Researcher: The target is a DUF7124 domain-containing protein from Natronomonas: MTDDAERITLAFELAALERLADPAGVIRDTMGWTSHLGIISDEPTHLVRKRARDYGFNPDFLPGPRSRHESLPKVKGQPEHDADRYILVAAHDDIEDAAERHGWEYRPVAEAAETAGWVLATETDDDEEHTGWP

The starting antibody Fv, numbered sequentially along each chain, is: VH: EVQLQQSGAELVKPGASVKLSCKASGYTFTKVGMHWVKQRPGRGLEWIGRINPNNGNTKYNEKFKSKATLTVDKPSSTAYMQLSSLTSEDSAVYYCARSKYPLLPDLDYWGQGTTLTVSS VL: QAVVTQESALTTSPGETVTLTCRSSTGAVTKSHYANWVQEKPDHLFTGLIGGTSRRTPGVPARFSGSLIGNKAALTITGAQTEDEAIYFCALLYRGVFVFGGGTKLTVL

The two are predicted to dock like this:
């Protein structure tokens, strides 16, 4: 990128990646403009690491022994993930208040996809405005 | 230096179609979103839509969904907007604007605008 | 159909601090509306100033700042200069769709 680059640390909830039709493609796109890219999850770290490998991706951070809520301040406090902006793409809204409290820009994955042009998985779409209503 | 160079002014008749272009330089075209905006005097700015140049995915303002079609040509780093079934309501200045990153739609650089006049 | 409302005109003087506001018809403006502030100078010269509520575009003077104040997005110019005379638009993001305000004409006397 030949313009002034802002340093960005981006975290995906694992569940948010699972809502995308092409998580590997989204990760490749995102790696092109982020300084640090990782995953947070309440799942055990070895499972998260396996999923990252399935996506062809070596994350800059993984949850370790920490919950999603614990990961937010921990990642931000580590010098190797220092950035100008911290962005969380999430599938769950229960983390929104924690994200804001720790200075992460919270983005629901459905809204992020509408903004970025990412394709959602249709059978598991949690978009509240997408209804089965007749 | 980031530049968005738009095509020249158009004078067209009602019912025709027109294809406006926006050539990008100074950055990696496929990693930055492209937006289109309409300006009419007294009507302010209206967002038309955006395209993700990497995969061609589009999002439109519902008002423009049957009017505008956004495309890109990756090799030439050029975004296009086709406007169909033109009426006098389509007479305006049209801008392309990039969103710094696809997820972070900071509309930081704008093209110089293309004036479209629809006149019988 | 969200409506975004801005002051139609404001007047300030060089060296003064002025704040422009941006209101959403749907309720409080939040960080999720990803407010943008864009400057229009004569002959359709558009420049992005602020994105994501408060993030200044590189190269934009530090006197421009963005924030949320009283349920609105706000653009504050601290120590206004004569070259800041322009029209300022805000845009709010609603599920991937931007809606622009009507623009504020700022006069610097």
């Amino acid at each position: 990128m030949t313009d002034d680059a802002e340093r960005i640390t981006l975290a995906f909830e694992l569940a948010a990646l699972e809502r995308l039709a092409d998580p590997a493609g989204v990760i490749r796109d995102t790696m092109g403009w982020t300084s640090h890219l990782g995953i947070i999850s309440d799942e055990p770290t070895h499972l998260v690491r396996k999923r990252a490998r399935d996506y062809g991706f070596n994350p800059d951070f993984l949850p370790g022994p920490r919950s999603r809520h614990e990961s937010l301040p921990k990642v931000k406090g580590q010098p190797e993930h220092d950035a100008d902006r911290y962005i969380l793409v999430a599938a769950h809204d229960d983390i929104e208040d924690a994200a804001e409290r720790h200075g992460w820009e919270y983005r629901p994955v459905a809204e992020a996809a509408e903004t970025a042009g990412w394709v959602l998985a249709t059978e598991t779409d949690d978009d509240e405005e997408h209804t089965g209503w007749p | 230096e980031v530049q968005l160079q738009q095509s020249g002014a158009e004078l067209v008749k009602p019912g025709a179609s027109v294809k406006l272009s926006c050539k990008a330089s100074g950055y990696t075209f496929t990693k930055v979103g492209m937006h289109w905006v309409k300006q009419r005097p007294g009507r302010g700015l209206e967002w038309i839509g955006r395209i993700n140049p990497n995969n061609g995915n589009t999002k439109y303002n519902e008002k423009f969904k049957s009017k505008a079609t956004l495309t890109v040509d990756k090799p030439s780093s050029t975004a296009y907007m086709q406007l169909s079934s033109l009426t006098s309501e389509d007479s305006a200045v049209y801008y392309c604007a990039r969103s710094k990153y696809p997820l972070l739609p900071d509309l930081d650089y704008w093209g110089q605008g293309t004036t479209l006049t629809v006149s019988s | 159909q969200a409506v975004v409302t801005q002051e139609s005109a404001l007047t300030t003087s060089p060296g003064e601090t002025v704040t422009l506001t941006c209101r959403s018809s749907t309720g409080a403006v939040t960080k999720s509306h990803y407010a943008n502030w864009v400057q229009e100078k004569p002959d359709h010269l558009f420049t992005g100033l602020i994105g994501g509520t408060s993030r200044r575009t590189p190269g934009v003077p530090a006197r421009f700042s963005g924030s949320l104040i009283g349920n609105k997005a706000a653009l504050t110019i601290t120590g206004a200069q004569t070259e800041d005379e322009a029209i300022y638009f805000c845009a709010l993001l609603y599920r991937g769709v931007f809606v622009f305000g009507g623009g504020t004409k700022l006069t610097v006397l």

Modeller: Every structure here, and every verdict on whether binding rises, falls or holds, is computed rather than measured.

Researcher: What happens with VH Lys31Phe and VL Arg55Lys/Arg95Ser?

Modeller: Predicted affinity is about the same. VH Phe31 in CDR-H1 settles against target Gly32 and Trp33, where lysine made no lasting contact. VL position 55 in CDR-L2 gives up its salt bridge to target Glu6, and VL position 95 in CDR-L3 its bridge to Glu114. VH Lys100 picks up Glu6, so gains may offset losses. The parent sequence stays.

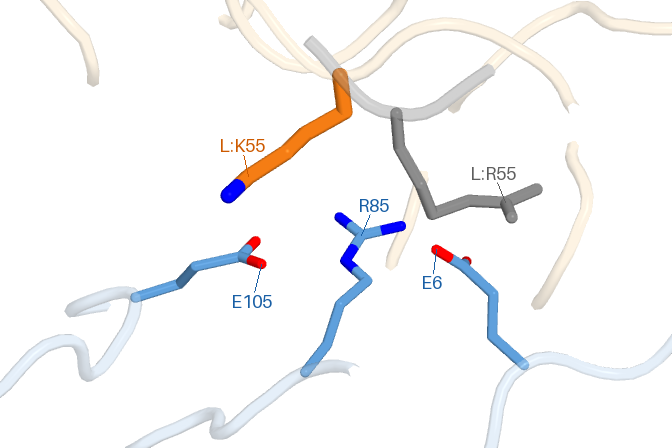
VL Arg55Lys near target Glu6, Arg85 and Glu105, with the old side chain gray, the new one orange and target residues blue. In every panel, a dashed line is a polar contact in that particular model; the discussion ignores those that don't recur across predictions.

Researcher: And VH Asn52Tyr/Arg98Val/Tyr101Val?

Modeller: That candidate comes out far behind in the prediction. In CDR-H2, VH Tyr52 trades a hydrogen bond to the target's Ala116 backbone for one to Asp29. In CDR-H3, VH Val101 lies against target Ile8 and Arg85 instead of Trp33, while position 98 touches the target in neither form. The antibody also shifts, so blame is hard to assign.

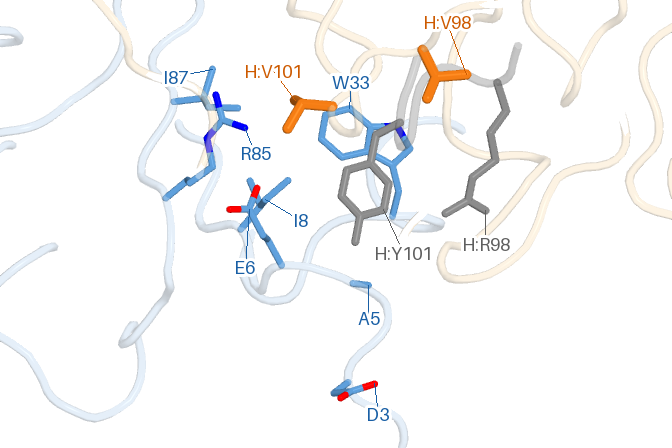
VH Tyr101Val and Arg98Val, with target Ile8, Trp33 and Arg85.

Researcher: How about VH Lys31Gln/Val32Arg with VL Gly96Arg?

Modeller: It is expected to be a weaker binder. VH Gln31 bonds to the target's Gly32 backbone, VH Arg32 pairs with target Asp3, and VL Arg96 in CDR-L3 pairs with Glu114, which glycine only grazed. Meanwhile VH Leu104 leaves target Trp33 and VL Arg95 leaves Glu111. The contacts don't clearly explain the drop, but extra salt bridges evidently guarantee nothing.

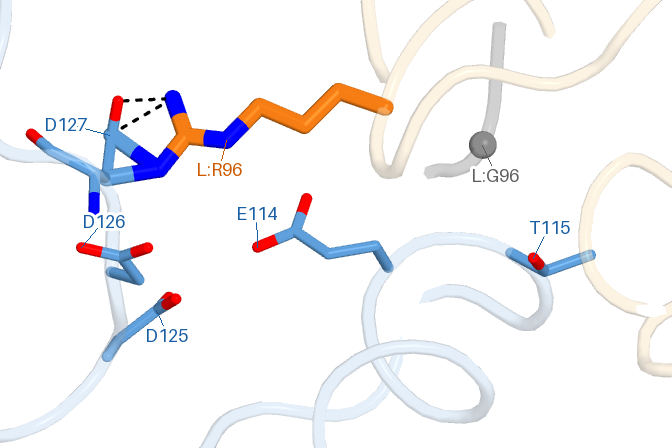
VL Gly96Arg beside target Glu114 and Thr115.

Researcher: What about VH Lys31Leu/Leu103Val with VL Arg95Asn?

Modeller: These swaps are predicted to be tolerated, with no real gain. VH Leu31 meets target Gly32 and Trp33. VH Val103 in CDR-H3 keeps leucine's hydrophobic contacts with target Trp33, Ala112 and Trp118, suggesting that a smaller nonpolar side chain fits there. VL Asn95 loses the salt bridge to target Glu114. The parent sequence is unchanged.

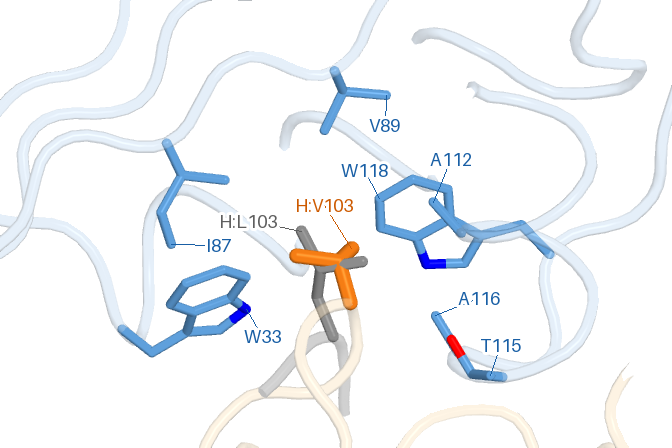
VH Leu103Val among target Trp33, Ala112 and Trp118.

Researcher: What do VH Asn52Tyr/Asp106Met and VL Arg55Gln do?

Modeller: The predicted effect is negative. VH Tyr52 bonds to the target backbone at Thr115 rather than Ala116, and VH Arg50 and Asn55 lose their bonds to Thr115 and Gly117. The ring may be crowding CDR-H2. Neutral VL Gln55 still touches target Glu6 but cannot form a salt bridge. VH position 106 in CDR-H3 stays clear of the target.

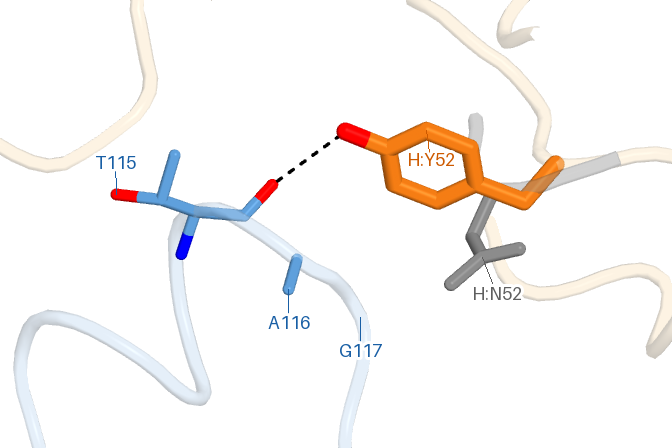
VH Asn52Tyr beside target Thr115, Ala116 and Gly117.

Researcher: And VH Asn54Trp/Leu104Ala/Pro105Arg?

Modeller: This is predicted to be severely damaging, with no reliable placement of the antibody. VH Asn54 in CDR-H2 had no stable contact, but in CDR-H3 Leu104 lay against target Ile8, Trp33 and Ile87, and Pro105 against Thr115. Shrinking the leucine and replacing the rigid proline plausibly undoes that hydrophobic fit.

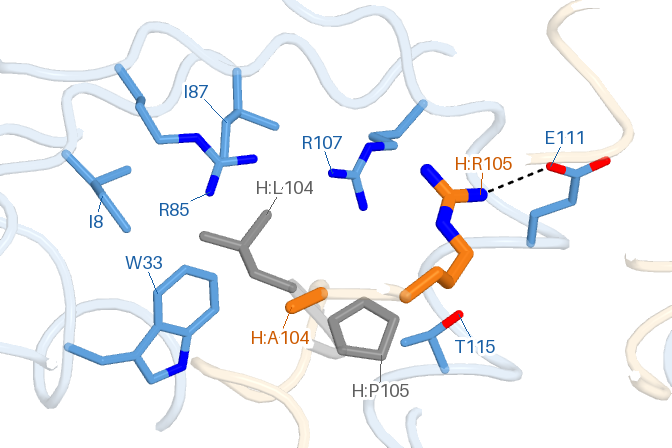
VH Leu104Ala and Pro105Arg, with target Ile8, Trp33, Ile87 and Thr115.

Researcher: How does VH Lys31Leu/Pro102Lys with VL Arg95Tyr fare?

Modeller: It comes out ahead in the prediction and becomes the parent sequence. VH Lys102 in CDR-H3 gives up proline's contact with target Trp33, keeps Ala116 and adds a salt bridge to Asp29. VL Tyr95 replaces its bridge to target Glu114 with contact along helix residues Ala110, Glu111 and Glu114. VH Leu31 only brushes target Asp29. The charge pair and the ring could both help, but neither is isolated.

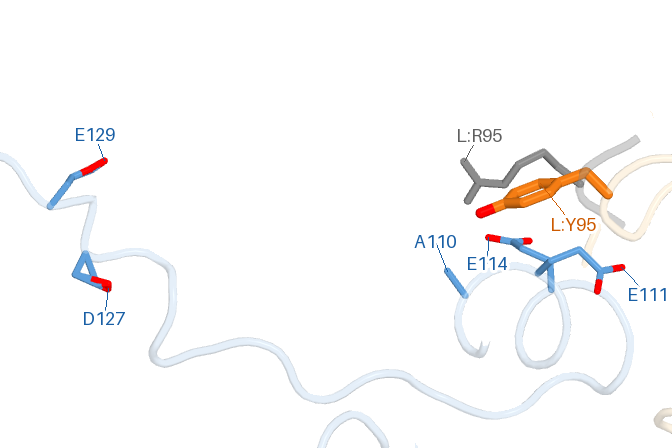
VL Arg95Tyr with target Ala110, Glu111 and Glu114.

Researcher: From there, what about VH Leu104Asn with VL Gly52Leu/Tyr95Phe?

Modeller: Predicted affinity is lower. VL Phe95 keeps tyrosine's contacts, and VL Leu52 in CDR-L2 presses on target Arg85, which glycine scarcely reached. VH Asn104 hydrogen-bonds to that arginine but abandons target Trp33 and Ile87. Losing this nonpolar contact is the likeliest cost.

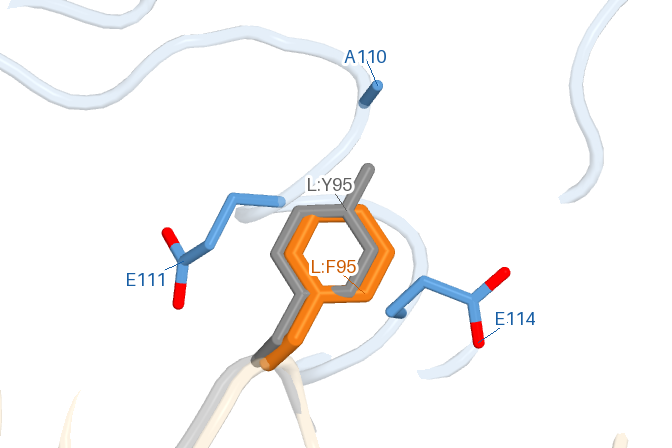
VL Tyr95Phe beside target Ala110, Glu111 and Glu114.

Researcher: And VH Tyr101Asn with VL Tyr95Ser?

Modeller: The predicted effect is neutral, so the parent sequence stands. VH Asn101 still rests against target Trp33, while VL Ser95 retains only a faint touch on Glu114. VH Asn52 and Asn54 gain hydrogen bonds to target Asp29, which may compensate. Neither ring appears indispensable.

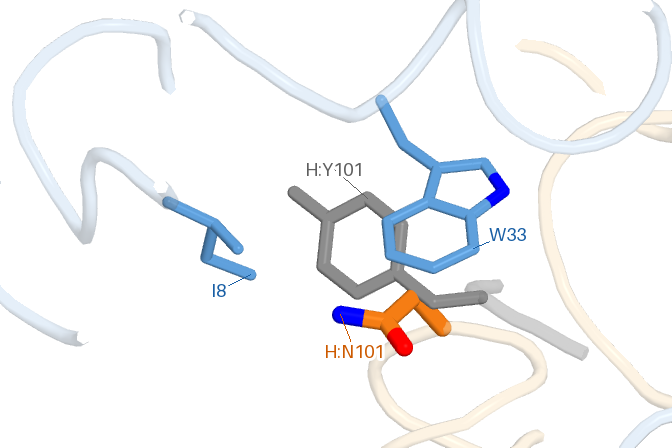
VH Tyr101Asn near target Ile8 and Trp33.

Researcher: What comes of VH Asn55Asp/Tyr101Ser with VL Gly96Glu?

Modeller: A much weaker binder is expected, and the antibody shifts. VH Ser101 keeps contact with target Trp33, but VH Asp55 loses its bond to the Gly117 backbone, as does VH Asn52. Unlike asparagine, aspartate cannot donate a side-chain hydrogen bond. VL Glu96 also sits against target Glu114, where like charges probably repel.

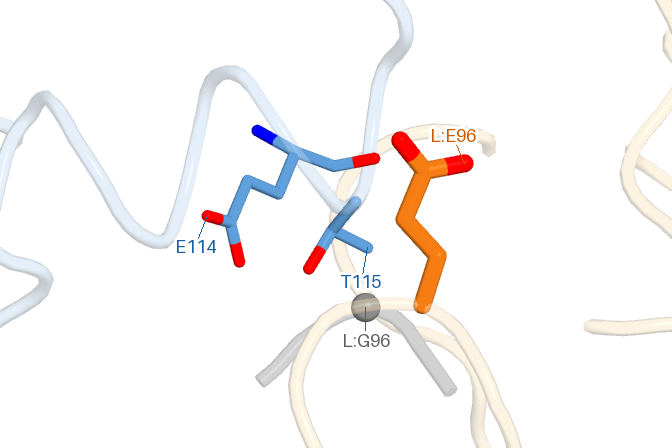
VL Gly96Glu beside target Glu114 and Thr115.

Researcher: How about VH Tyr101Trp/Leu104Lys with VL Tyr95Leu?

Modeller: Predicted affinity falls sharply, and no trustworthy complex emerges. VH Trp101 adds bulk where tyrosine met target Trp33, and VL Leu95 removes the ring from the target helix. I most suspect VH Lys104, which puts a charge where leucine met target Trp33 and Ile87.

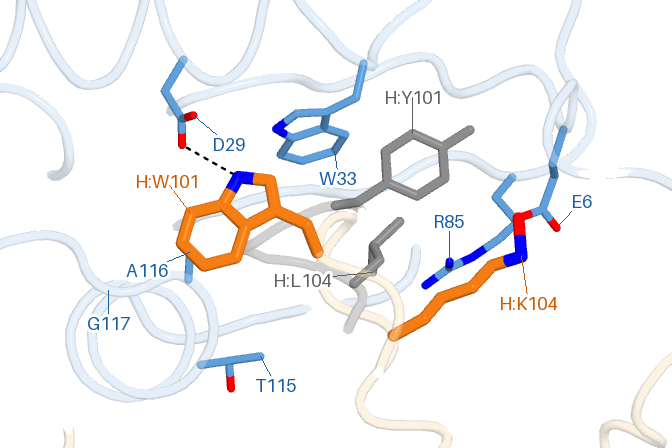
VH Leu104Lys and Tyr101Trp, with target Trp33 and Arg85.

Researcher: And VH Leu103Trp with VL Tyr95Thr/Gly96Gln?

Modeller: The prediction puts it far behind, with the binding position unresolved. VH Leu103 nestled among target Trp33, Arg107, Ala112 and Trp118, a space that accepted valine but may be too tight for tryptophan. The VL swaps also remove a ring and add a side chain beside target Glu114, so the cause is uncertain.

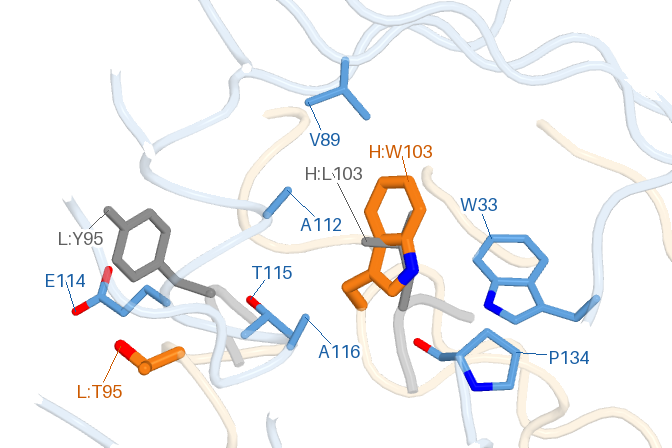
VH Leu103Trp and VL Tyr95Thr, with target Trp33, Ala112 and Glu114.

Researcher: What about VH Arg50Leu/Asn52Ser with VL Gly96Ser?

Modeller: The predicted effect is strongly negative, and the antibody finds no convincing seat. VH Arg50 bonded to the target backbone at Glu114 and Thr115, and VH Asn52 at Ala116 and Gly117. Helix ends expose carbonyl oxygens that welcome such donors. Leucine's side chain cannot donate and serine has less reach, which may outweigh the small change at VL position 96.

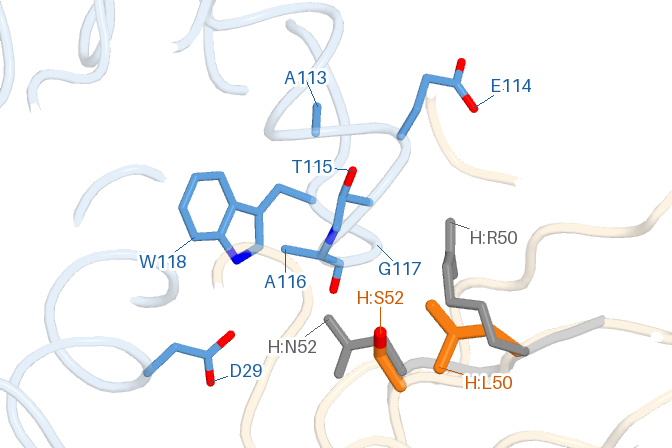
VH Arg50Leu and Asn52Ser laid onto the earlier design's pose, near target Glu114 to Gly117.

Researcher: What happens with VH Asp106His and VL Ala35Val/Ser54Asn?

Modeller: They are predicted to be advantageous together, and enter the parent sequence. None of these positions, in CDR-H3, CDR-L1 and CDR-L2 respectively, holds a contact with the target before or after. VL Arg55 gains a salt bridge to target Glu105 and contact with Arg85. The loops may be subtly repositioned, but direct contacts don't explain the gain.

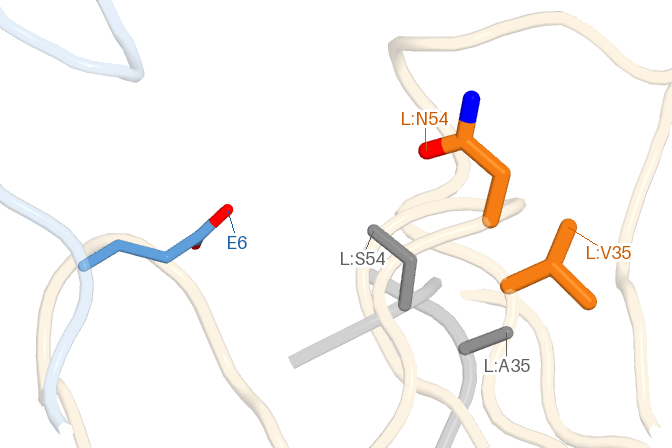
VL Ser54Asn and Ala35Val, with target Glu6.

Researcher: And VH Arg50Asn/Asn52Ser with VL Pro58Asn?

Modeller: Predicted affinity is much lower. VH Asn50 loses both of arginine's backbone partners and hardly reaches target Thr115. VH Ser52 holds target Ala116 but not Gly117, which VH Asn55 also releases. VL position 58 in CDR-L2 remains out of contact. Polarity alone seems insufficient here without the length to reach the backbone.

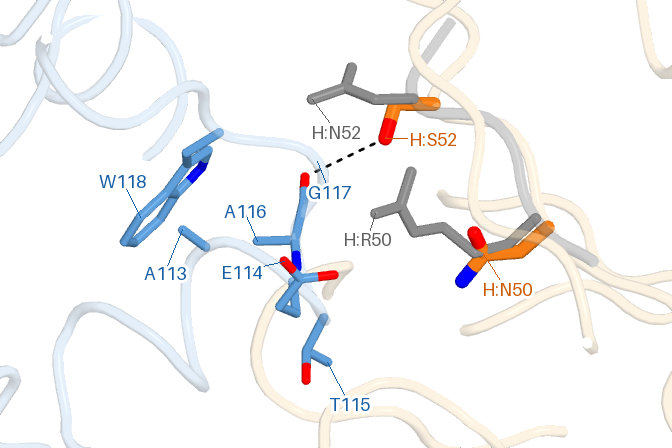
VH Asn52Ser and Arg50Asn along target Glu114 to Gly117.

Researcher: How does VH Val32Pro/Leu103Met do?

Modeller: It is expected to be a stronger binder and becomes the parent sequence. VH Met103 keeps target Trp33, Ala112, Trp118 and a backbone bond with Arg107, and now reaches Leu10 and Val89 on the target's strands. A long, flexible side chain probably fills this pocket better. VH Pro32 makes no sustained contact, though it could contribute by stiffening CDR-H1.

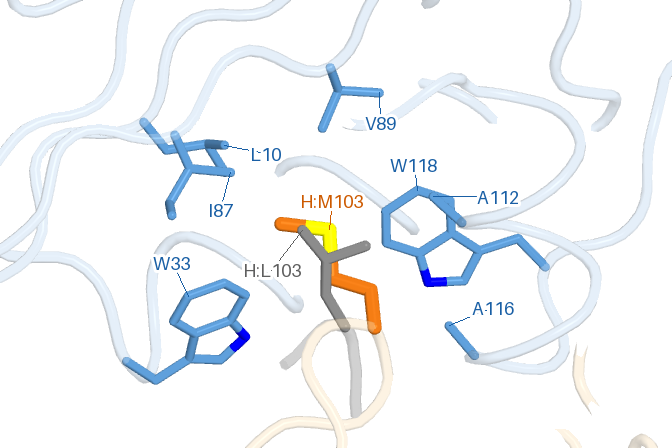
VH Leu103Met among target Leu10, Trp33, Val89, Ala112 and Trp118.

Researcher: What about VH Asn52Arg/Asn55Ser?

Modeller: That pair is predicted to be very damaging. VH Arg52 leans on target Ala116 without asparagine's bonds to the Ala116 and Gly117 backbone, and VH Ser55 loses Gly117 too. These positions seem to need precisely placed donors, with arginine too long and serine too short.

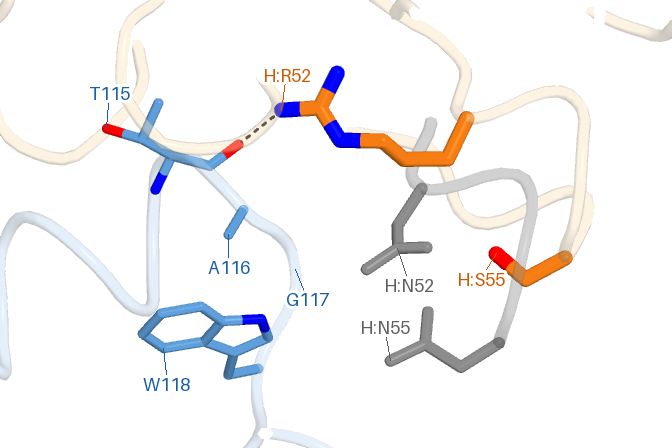
VH Asn52Arg and Asn55Ser beside target Ala116 and Gly117.

Researcher: Which design is best overall?

Modeller: The one carrying VH Lys31Leu/Val32Pro/Pro102Lys/Leu103Met/Asp106His and VL Ala35Val/Ser54Asn/Arg95Tyr. It is predicted to bind far better than the starting Fv, with a confidently modelled interface: VH: EVQLQQSGAELVKPGASVKLSCKASGYTFTLPGMHWVKQRPGRGLEWIGRINPNNGNTKYNEKFKSKATLTVDKPSSTAYMQLSSLTSEDSAVYYCARSKYKMLPHLDYWGQGTTLTVSS VL: QAVVTQESALTTSPGETVTLTCRSSTGAVTKSHYVNWVQEKPDHLFTGLIGGTNRRTPGVPARFSGSLIGNKAALTITGAQTEDEAIYFCALLYYGVFVFGGGTKLTVL

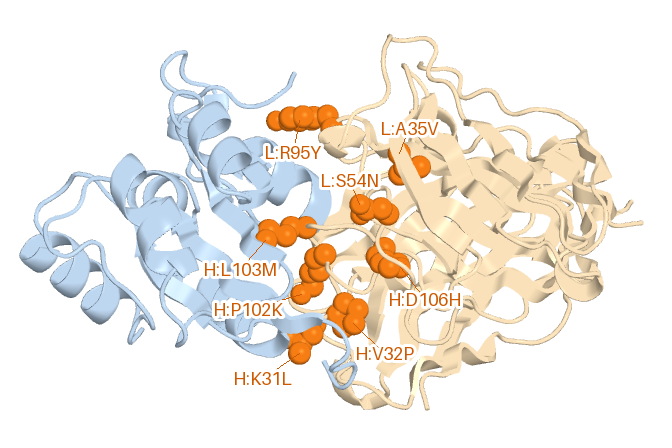
The final complex, with the target pale blue, the binder pale orange and side chains that differ from the start as orange spheres.

Researcher: So what does this target want from a binder?

Modeller: The predictions favor a hydrophobic CDR-H3 tip around target Trp33, with flexible methionine at VH 103 reaching toward Leu10 and Val89, and leucine at VH 104 against Ile87. They also favor VH Arg50, Asn52 and Asn55 bonding to the target backbone from Glu114 to Gly117. Every candidate that altered those donors fell behind.

At the rim, the best design pairs VH Lys102, VH Lys59 and VL Arg55 with target Asp29, Glu114 and Glu6 respectively, and lays VL Tyr95 along the helix. VH 31 and 101 and VL 95 appear more forgiving.

Since swaps came in groups, the cautions are inferences: avoid tryptophan at VH 103, small or polar residues at VH 104, and acidic residues facing target Glu114 or the Gly117 backbone. VL 96 is safest left as glycine.